# A nanobody against ATP synthase subunit delta

The target was ATP synthase subunit delta from a marine sediment metagenome, possibly one domain of it: MEKQKIIEDVFDKALEIILKLNVKEYHNFIKKLILDNIEIGDETIFIGSSDQRKISESFIEDINKELKSKGEKGVLKLSVSYLPIKGGVVIGYGKIRKNISLELLLKNVREESEMQISKDLFN

The starting binder was a 116-residue nanobody (VHH): EVQLQASGGGLVQAGGSLRLSCAASRSLSDFDALGWYRQAPGKQRELVASIVRGFGPSYPDSVKGRFAISRDNAENTVYLQMNSLKPEDTAVYYCNTQLDLRREFWGQGTQVTVSS

Co-folded model of the target and the binder:
């Protein structure tokens, strides 16, 4: 109980901190997520409705210019359809979707932390 | 090829309700996303509601709790239920669908006017 609650509080605080990033910091964070997870350069980028005012087509076009300068395709598209996510992105191509939402990223880190705690208890 | 026909707009008093419909020319199950957008005079188009395949509905804070998107696959129709309407909800409302996570199709708009 108390270990799990402490872990939950830490991840809730981490989420709060990430959501309070200024626009420039958040743009750098999102840009890194996109660049680290695209493969071709013509994927569709989905964001949460809460990011509608922070992330624009011009932000995506700046990334496209950077990709083109590296000799890559550079035709990423910002979807007009929004997801019920608090932050991060989902990257779509064909039938494939890479979920890199903030919620899923933090959930994965939380689960890895809980597994490590469990190993420590049984050894 | 996709044709979308939006309807159900009109004049309504503040606090009232209205339900918009968007009939699609093909099965809704073909689309990766369905959505409603609005544009008031002199303003940019903004999201009102969207459903992306595999996810639940998404709403901006301005309408969350008051508006609900839904679908009827048998009628190939997407709905927007608008409750507790406010004068600032006055706009032309557009429906939208997406194929292949990239190709977008838009219906013609339907006017919603909310009087105070």
């Amino acid at each position: 109980m108390e270990k799990q609650k402490i872990i939950e509080d830490v991840f809730d605080k981490a989420l709060e901190i990430i959501l309070k990033l200024n626009v420039k910091e958040y743009h750098n964070f999102i840009k890194k997520l996109i660049l680290d997870n695209i493969e071709i350069g013509d994927e569709t980028i989905f964001i949460g409705s809460s990011d509608q005012r922070k992330i624009s087509e011009s932000f995506i076009e700046d990334i496209n210019k950077e990709l083109k300068s590296k000799g890559e395709k550079g035709v990423l598209k910002l979807s007009v359809s929004y997801l019920p996510i608090k932050g991060g992105v989902v990257i779509g191509y064909g039938k494939i979707r890479k979920n890199i939402s903030l919620e899923l990223l933090l959930k994965n880190v939380r689960e890895e932390s809980e597994m490590q705690i469990s190993k420590d208890l049984f050894n | 090829e996709v044709q979308l026909q939006a309807s159900g707009g009109g004049l309504v008093q503040a606090g009232g309700s209205l339900r918009l419909s968007c009939a699609a020319s093909r099965s809704l199950s073909d689309f990766d996303a369905l959505g409603w957008y609005r544009q008031a005079p002199g303003k940019q188009r903004e999201l009102v509601a969207s459903i992306v395949r595999g996810f639940g509905p998404s709403y901006p804070d301005s309408v969350k709790g008051r508006f609900a998107i839904s679908r009827d696959n048998a009628e190939n129709t997407v709905y927007l239920q608008m409750n507790s309407l406010k004068p600032e909800d006055t706009a032309v409302y557009y429906c939208n669908t997406q194929l292949d996570l990239r190709r977008e199709f838009w219906g013609q708009g339907t006017q919603v006017t909310v009087s105070s």

Residues are numbered sequentially along each chain, without an antibody numbering scheme. All structures and binding outcomes here were computed, not measured.

The site included the target's strand residues Thr44, Phe46, Gly92 and Arg97, a loop running through Lys77, Val80, Tyr82, Leu83 and Pro84, and the helical Ser49 and Gln52. The nanobody met it with CDR2, CDR3 and part of its framework. Each candidate was built from, and compared with, the best design so far, called the parent.

## 1. Phe55→Val

The predicted effect of Phe55→Val on binding was strongly detrimental. In CDR2, Phe55 had rested against the target's Leu83 and Pro84. The candidate had no reliable modelled pose, but valine plausibly lacked the reach and flat face to cover that nonpolar patch.

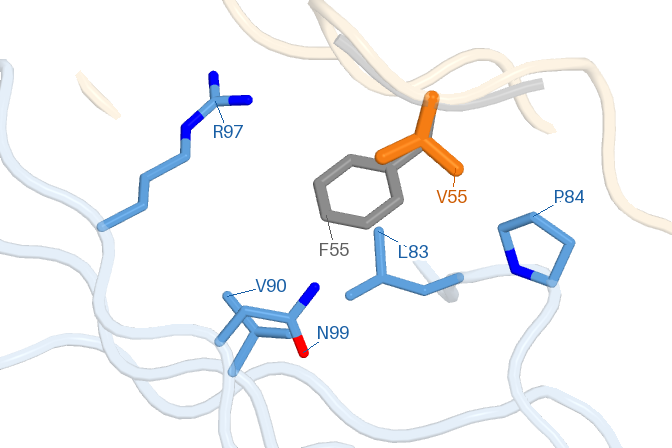
Phe55→Val overlaid on the parent's pose near target Leu83 and Pro84, with the old side chain gray, the new one orange and target residues blue. Only one of the repeated predictions is pictured each time, with dashes for its possible hydrogen bonds; a bond that most other predictions lack is treated as absent in the text.

## 2. Leu101→Ala

With Leu101→Ala, binding was expected to fall far below the parent's. This CDR3 leucine had touched the target's Phe46, Gly92, Gly94 and Arg97, while its backbone hydrogen-bonded to Thr44. No dependable pose emerged. Alanine may have given up nonpolar contact without offering any interaction in exchange.

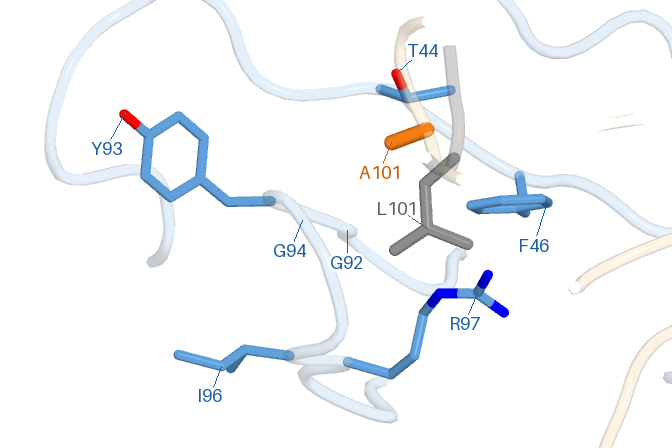
Leu101→Ala beside target Thr44, Phe46, Gly92 and Arg97.

## 3. Ser50→Gly

The Ser50→Gly candidate was predicted to be a much worse binder than the parent. Ser50, in CDR2, had hydrogen-bonded to the backbone of target Tyr82. Glycine removes the hydroxyl and loosens the chain, and either might explain why the complex could not be modelled with confidence.

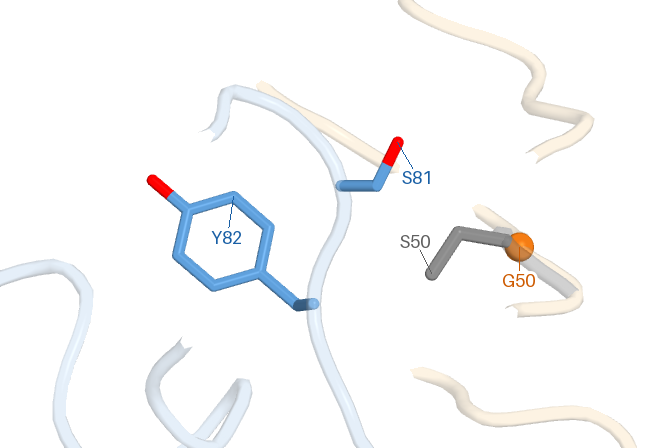
Ser50→Gly overlaid on the parent's pose near target Ser81 and Tyr82.

## 4. Phe55→Met

Phe55→Met behaved in the model as a severely compromised binder, with no settled pose. Methionine is nonpolar and longer than valine, yet it too was a poor substitute. Together, the two results suggested that the target's Leu83 and Pro84 suit a rigid aromatic ring.

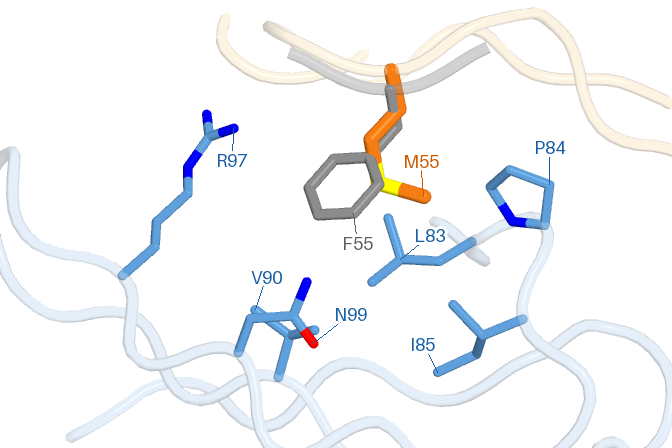
Phe55→Met overlaid on the parent's pose near target Leu83, Pro84 and Val90.

## 5. Val52→Ala

Val52→Ala was flagged for a large predicted loss of affinity. The binder's Val52, in CDR2, had nestled among the target's Phe46, Ser81 and Leu83. The candidate's placement was uncertain, but trimming valine's branches probably left a gap between those side chains.

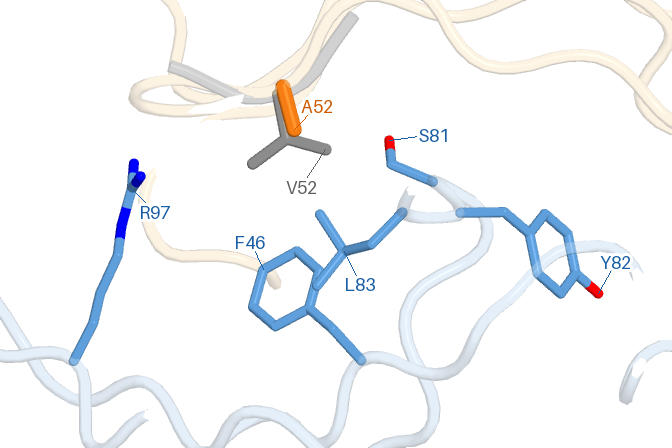
Val52→Ala overlaid on the parent's pose near target Phe46, Ser81 and Leu83.

## 6. Glu104→Val

The binder carrying Glu104→Val roughly matched the parent in predicted binding. Valine gave up this CDR3 position's salt bridge to target Lys77 but still touched Val80. The binder's Gln98 gained a hydrogen bond to target Ser81, while its Tyr37 stopped packing against Val80. Gains and losses may have cancelled, and the parent was kept.

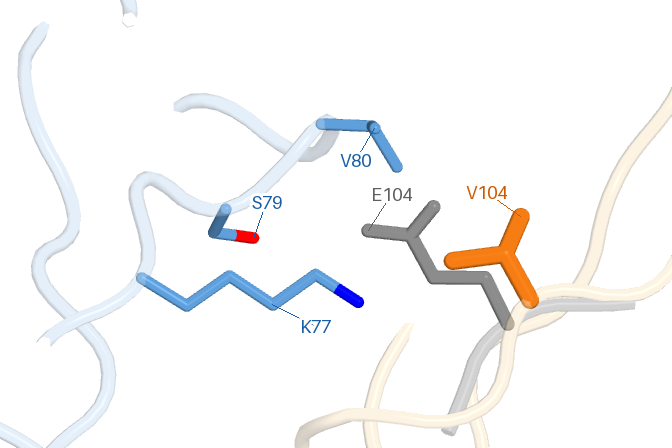
Glu104→Val beside target Lys77, Ser79 and Val80.

## 7. Ser50→Phe

The computed effect of Ser50→Phe on binding was highly unfavorable, and no trustworthy pose was found. Phenylalanine cannot make serine's hydrogen bond to the backbone of target Tyr82, and its ring may have crowded a spot where the chains lay close.

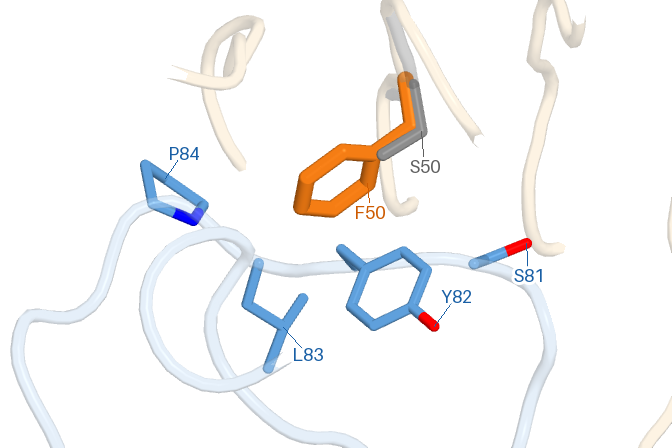
Ser50→Phe overlaid on the parent's pose near target Ser81, Tyr82 and Leu83.

## 8. Ser50→Trp

With Ser50→Trp, binding was expected to drop sharply from the parent's level. The complex again went unresolved. Tryptophan can donate a hydrogen bond, but its bulky ring was unlikely to present that donor to the target's Tyr82 backbone as serine had.

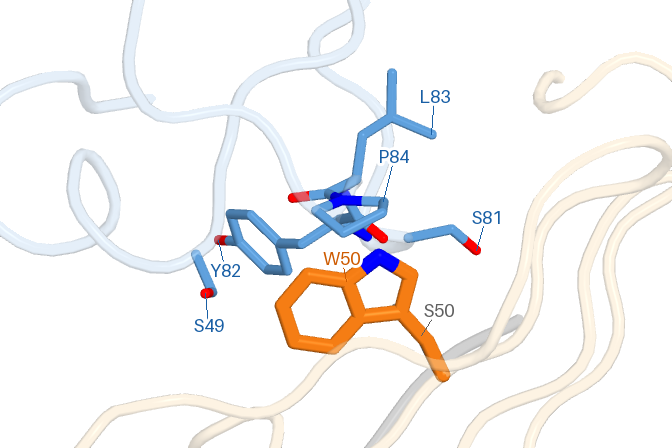
Ser50→Trp overlaid on the parent's pose near target Ser49, Tyr82 and Leu83.

## 9. Leu101→Ser

The Leu101→Ser candidate was predicted to be a better binder and became the parent. Serine kept the backbone hydrogen bond to target Thr44 and contact with Phe46 and Gly92. It no longer packed against Gly94 or Arg97, but hydrogen-bonded to Gly94's backbone. The binder's Asp30 backbone also bonded to target Lys95, although its Arg53 now lay near that like charge.

Alanine is similarly small but has no hydroxyl, so the new polar bond plausibly made the difference.

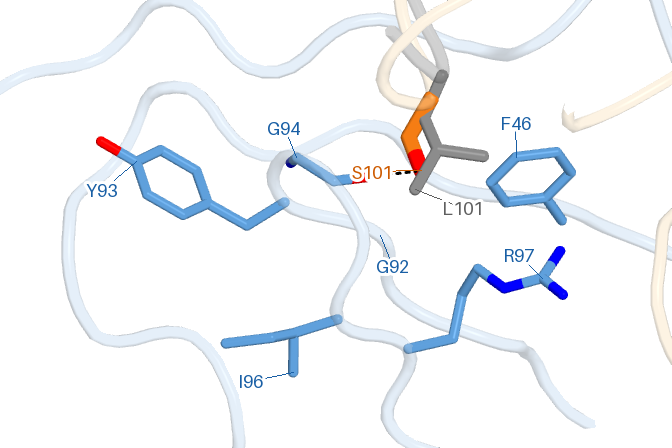
Leu101→Ser beside target Phe46, Gly92, Gly94 and Arg97.

## 10. Arg53→Leu/Asp100→Glu/Arg102→Lys

Arg53→Leu/Asp100→Glu/Arg102→Lys was modelled as a badly compromised binder, without a credible pose. The binder's Arg53, in CDR2, had bonded through its backbone to target Arg97, despite nearby positive charges. In CDR3, Asp100 had only grazed the target, whereas Arg102 had hydrogen-bonded to the backbones of target Asp42 and Val75. Lysine might not span those partners as arginine's broad tip did, but no replacement was isolated.

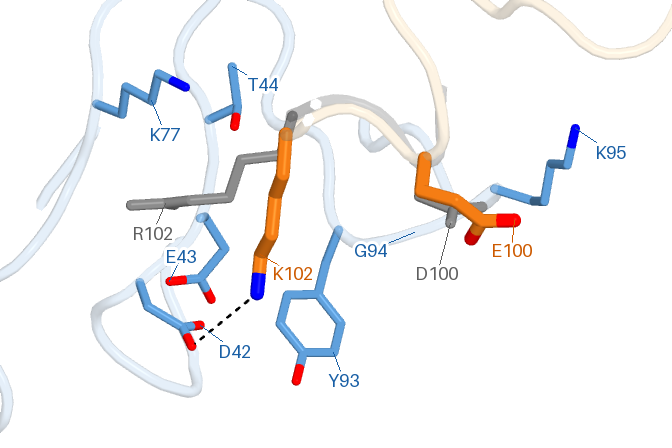
Arg102→Lys and Asp100→Glu near target Asp42, Lys77, Gly94 and Lys95.

## 11. Pro57→Val

Pro57→Val registered as making little difference to predicted affinity, so the parent stayed. Both side chains at this CDR2 position merely brushed target Pro84. Other contacts shifted: the binder's Asp32 gained a salt bridge to target Arg97, for example, while its Val52 lost contact with target Phe46 and Ser81.

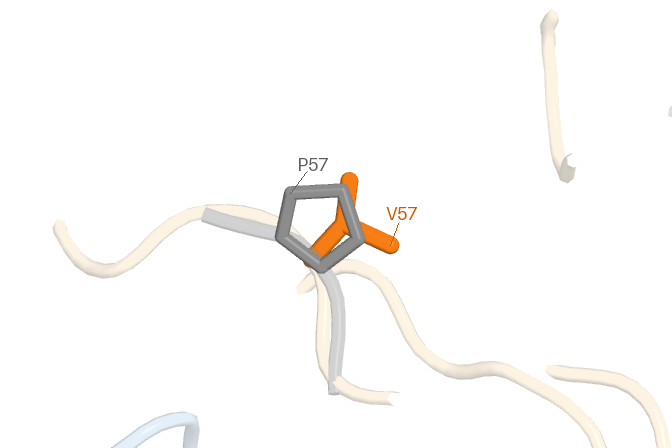
Pro57→Val, with no target residue close enough to be drawn.

## 12. Glu104→Asp

The binder carrying Glu104→Asp outperformed the parent in predicted binding and replaced it. The shorter acid kept the salt bridge to target Lys77 and lost contact with Val80. Aspartate may have held the charge with less flexibility, but the contacts did not explain the gain, particularly as uncharged valine had been tolerated here.

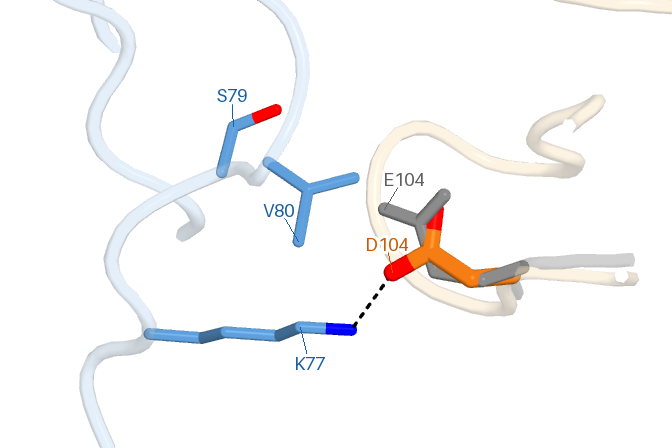
Glu104→Asp beside target Lys77, Ser79 and Val80.

## 13. Ser50→Lys

The predicted effect of Ser50→Lys was a steep loss of binding, with no convincing pose. Lysine put a long, charged chain where serine had bonded to the target's Tyr82 backbone. Smaller, aromatic and charged replacements had now all fared poorly, suggesting a need for a compact hydrogen-bond donor.

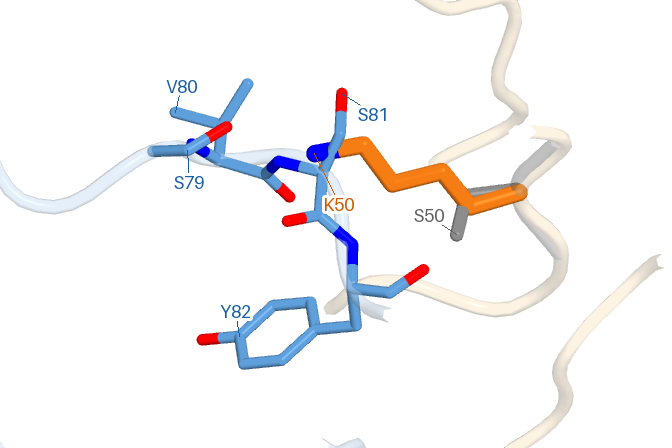
Ser50→Lys overlaid on the parent's pose near target Val80, Ser81 and Tyr82.

## 14. Asp30→Ser/Asp32→Tyr/Pro57→Tyr

With Asp30→Ser/Asp32→Tyr/Pro57→Tyr, binding was expected to decrease greatly. In CDR1, Asp30's backbone hydrogen bond and Asp32's salt bridge to target Lys95 both disappeared. The new Tyr32 lay against target Phe46 and Arg97, while the binder's Val52 lost contact with Phe46 and Ser81. Tyr57 stayed peripheral. Removing acids beside a basic patch may have hurt, though the replacements could not be separated.

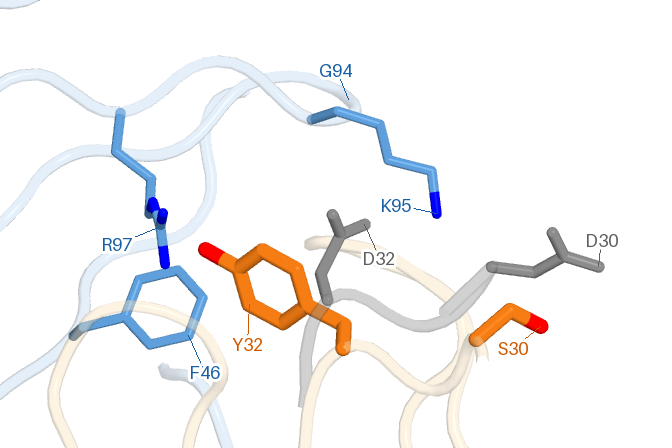
Asp32→Tyr and Asp30→Ser near target Phe46, Lys95 and Arg97.

## 15. Arg53→Tyr/Asn96→Phe/Asp104→Phe

The Arg53→Tyr/Asn96→Phe/Asp104→Phe candidate was predicted to bind far worse than the parent. Tyr53 lost the backbone hydrogen bond to target Arg97. In CDR3, Phe96 pressed against target Val80 and Ser81, and Phe104 traded the Lys77 salt bridge for packing against Lys77 and Val80. The binder's Ser101 also lost contact with target Gly92. The rings may have disturbed CDR3's fit, but none could be blamed alone.

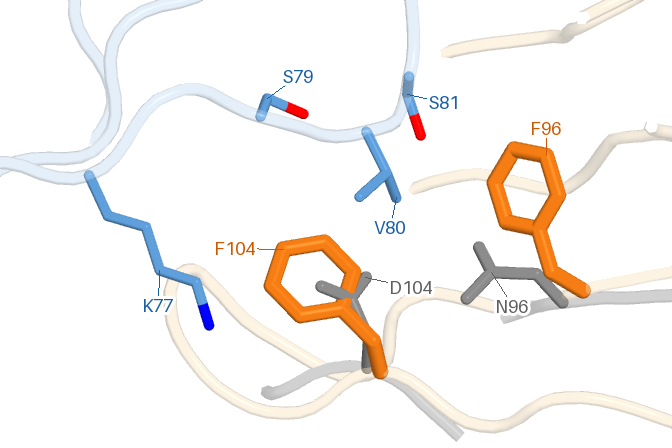
Asp104→Phe and Asn96→Phe beside target Lys77, Val80 and Ser81.

## 16. Phe55→Tyr/Asn96→Ile/Ser101→Ile

Phe55→Tyr/Asn96→Ile/Ser101→Ile behaved computationally as an improved binder and became the parent. Tyr55 kept a ring against target Leu83 and Pro84, while Ile96 hardly reached the target. Ile101 gave up the bond to target Gly94, kept its backbone bond to Thr44, and packed against Thr44, Phe46, Gly92 and Arg97.

The binder's Arg102 gained a bond to the target's Glu43 backbone, while its Asp32 salt bridge and Arg53 backbone bond were lost. Fuller packing at position 101 may have helped, but the credit belonged to the set.

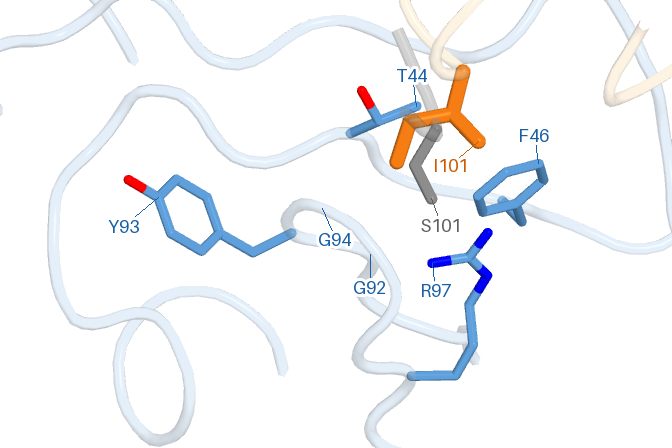
Ser101→Ile beside target Thr44, Phe46, Gly92 and Arg97.

## 17. Gly56→Leu/Ile101→Pro/Asp104→His

Gly56→Leu/Ile101→Pro/Asp104→His was flagged for a major drop in predicted affinity. Leu56, in CDR2, only skimmed target Pro84. Pro101 lost the backbone hydrogen bond to target Thr44 and contact with Gly92 and Arg97, while His104 lost the salt bridge to target Lys77. Proline has no backbone NH and restricts loop shape, making it a plausible but unproven cause.

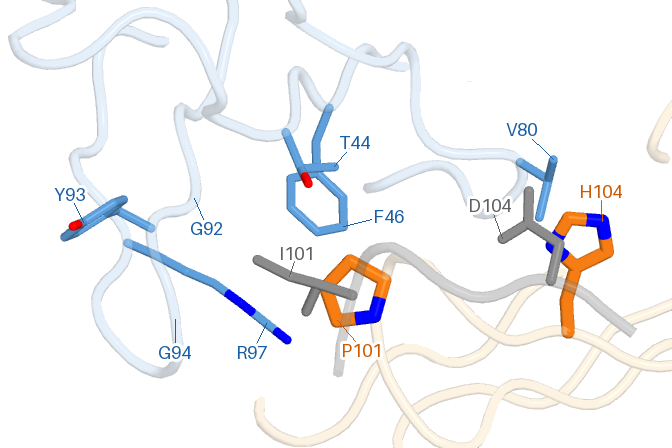
Ile101→Pro and Asp104→His near target Thr44, Phe46 and Val80.

## The best design

Candidate 16 was the best overall and was predicted to bind far better than the start, with a confidently modelled interface. Relative to the start, it carried Phe55→Tyr/Asn96→Ile/Leu101→Ile/Glu104→Asp.

Its sequence was: EVQLQASGGGLVQAGGSLRLSCAASRSLSDFDALGWYRQAPGKQRELVASIVRGYGPSYPDSVKGRFAISRDNAENTVYLQMNSLKPEDTAVYYCITQLDIRRDFWGQGTQVTVSS

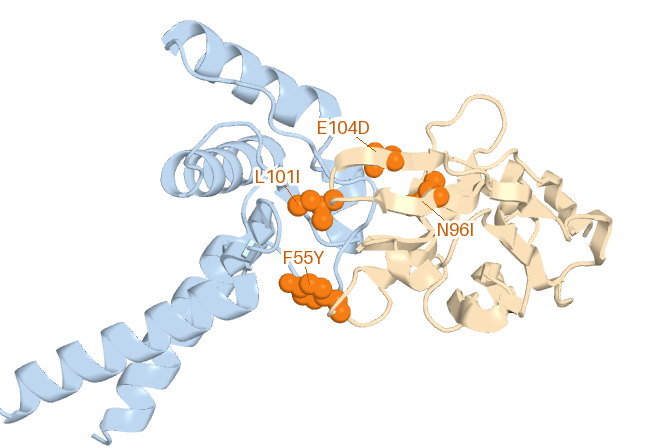
The final complex, with the target pale blue, the binder pale orange and side chains that differ from the start as orange spheres.

## What this target wants from a binder

In CDR2, the predictions favored serine at 50 for the target's Tyr82 backbone, valine at 52 against Phe46 and Leu83, and an aromatic ring at 55 over Leu83 and Pro84.

In CDR3, they favored a residue at 101 that kept the backbone bond to target Thr44 and added either nonpolar bulk or a hydroxyl, with isoleucine in the best design. Aspartate was preferred at 104, facing target Lys77, although a charge there was not essential. The binder's Arg102, Tyr37, Leu47, Ser58 and Gln98 also held the interface, but were never tested individually.

The predictions argued against glycine or large side chains at binder position 50, alanine at 52 or 101, and valine or methionine at 55. With less certainty, because the replacements came in groups, they also discouraged proline at 101, rings at 96 and 104, removing the CDR1 acids, and replacing the binder's Arg53 or Arg102.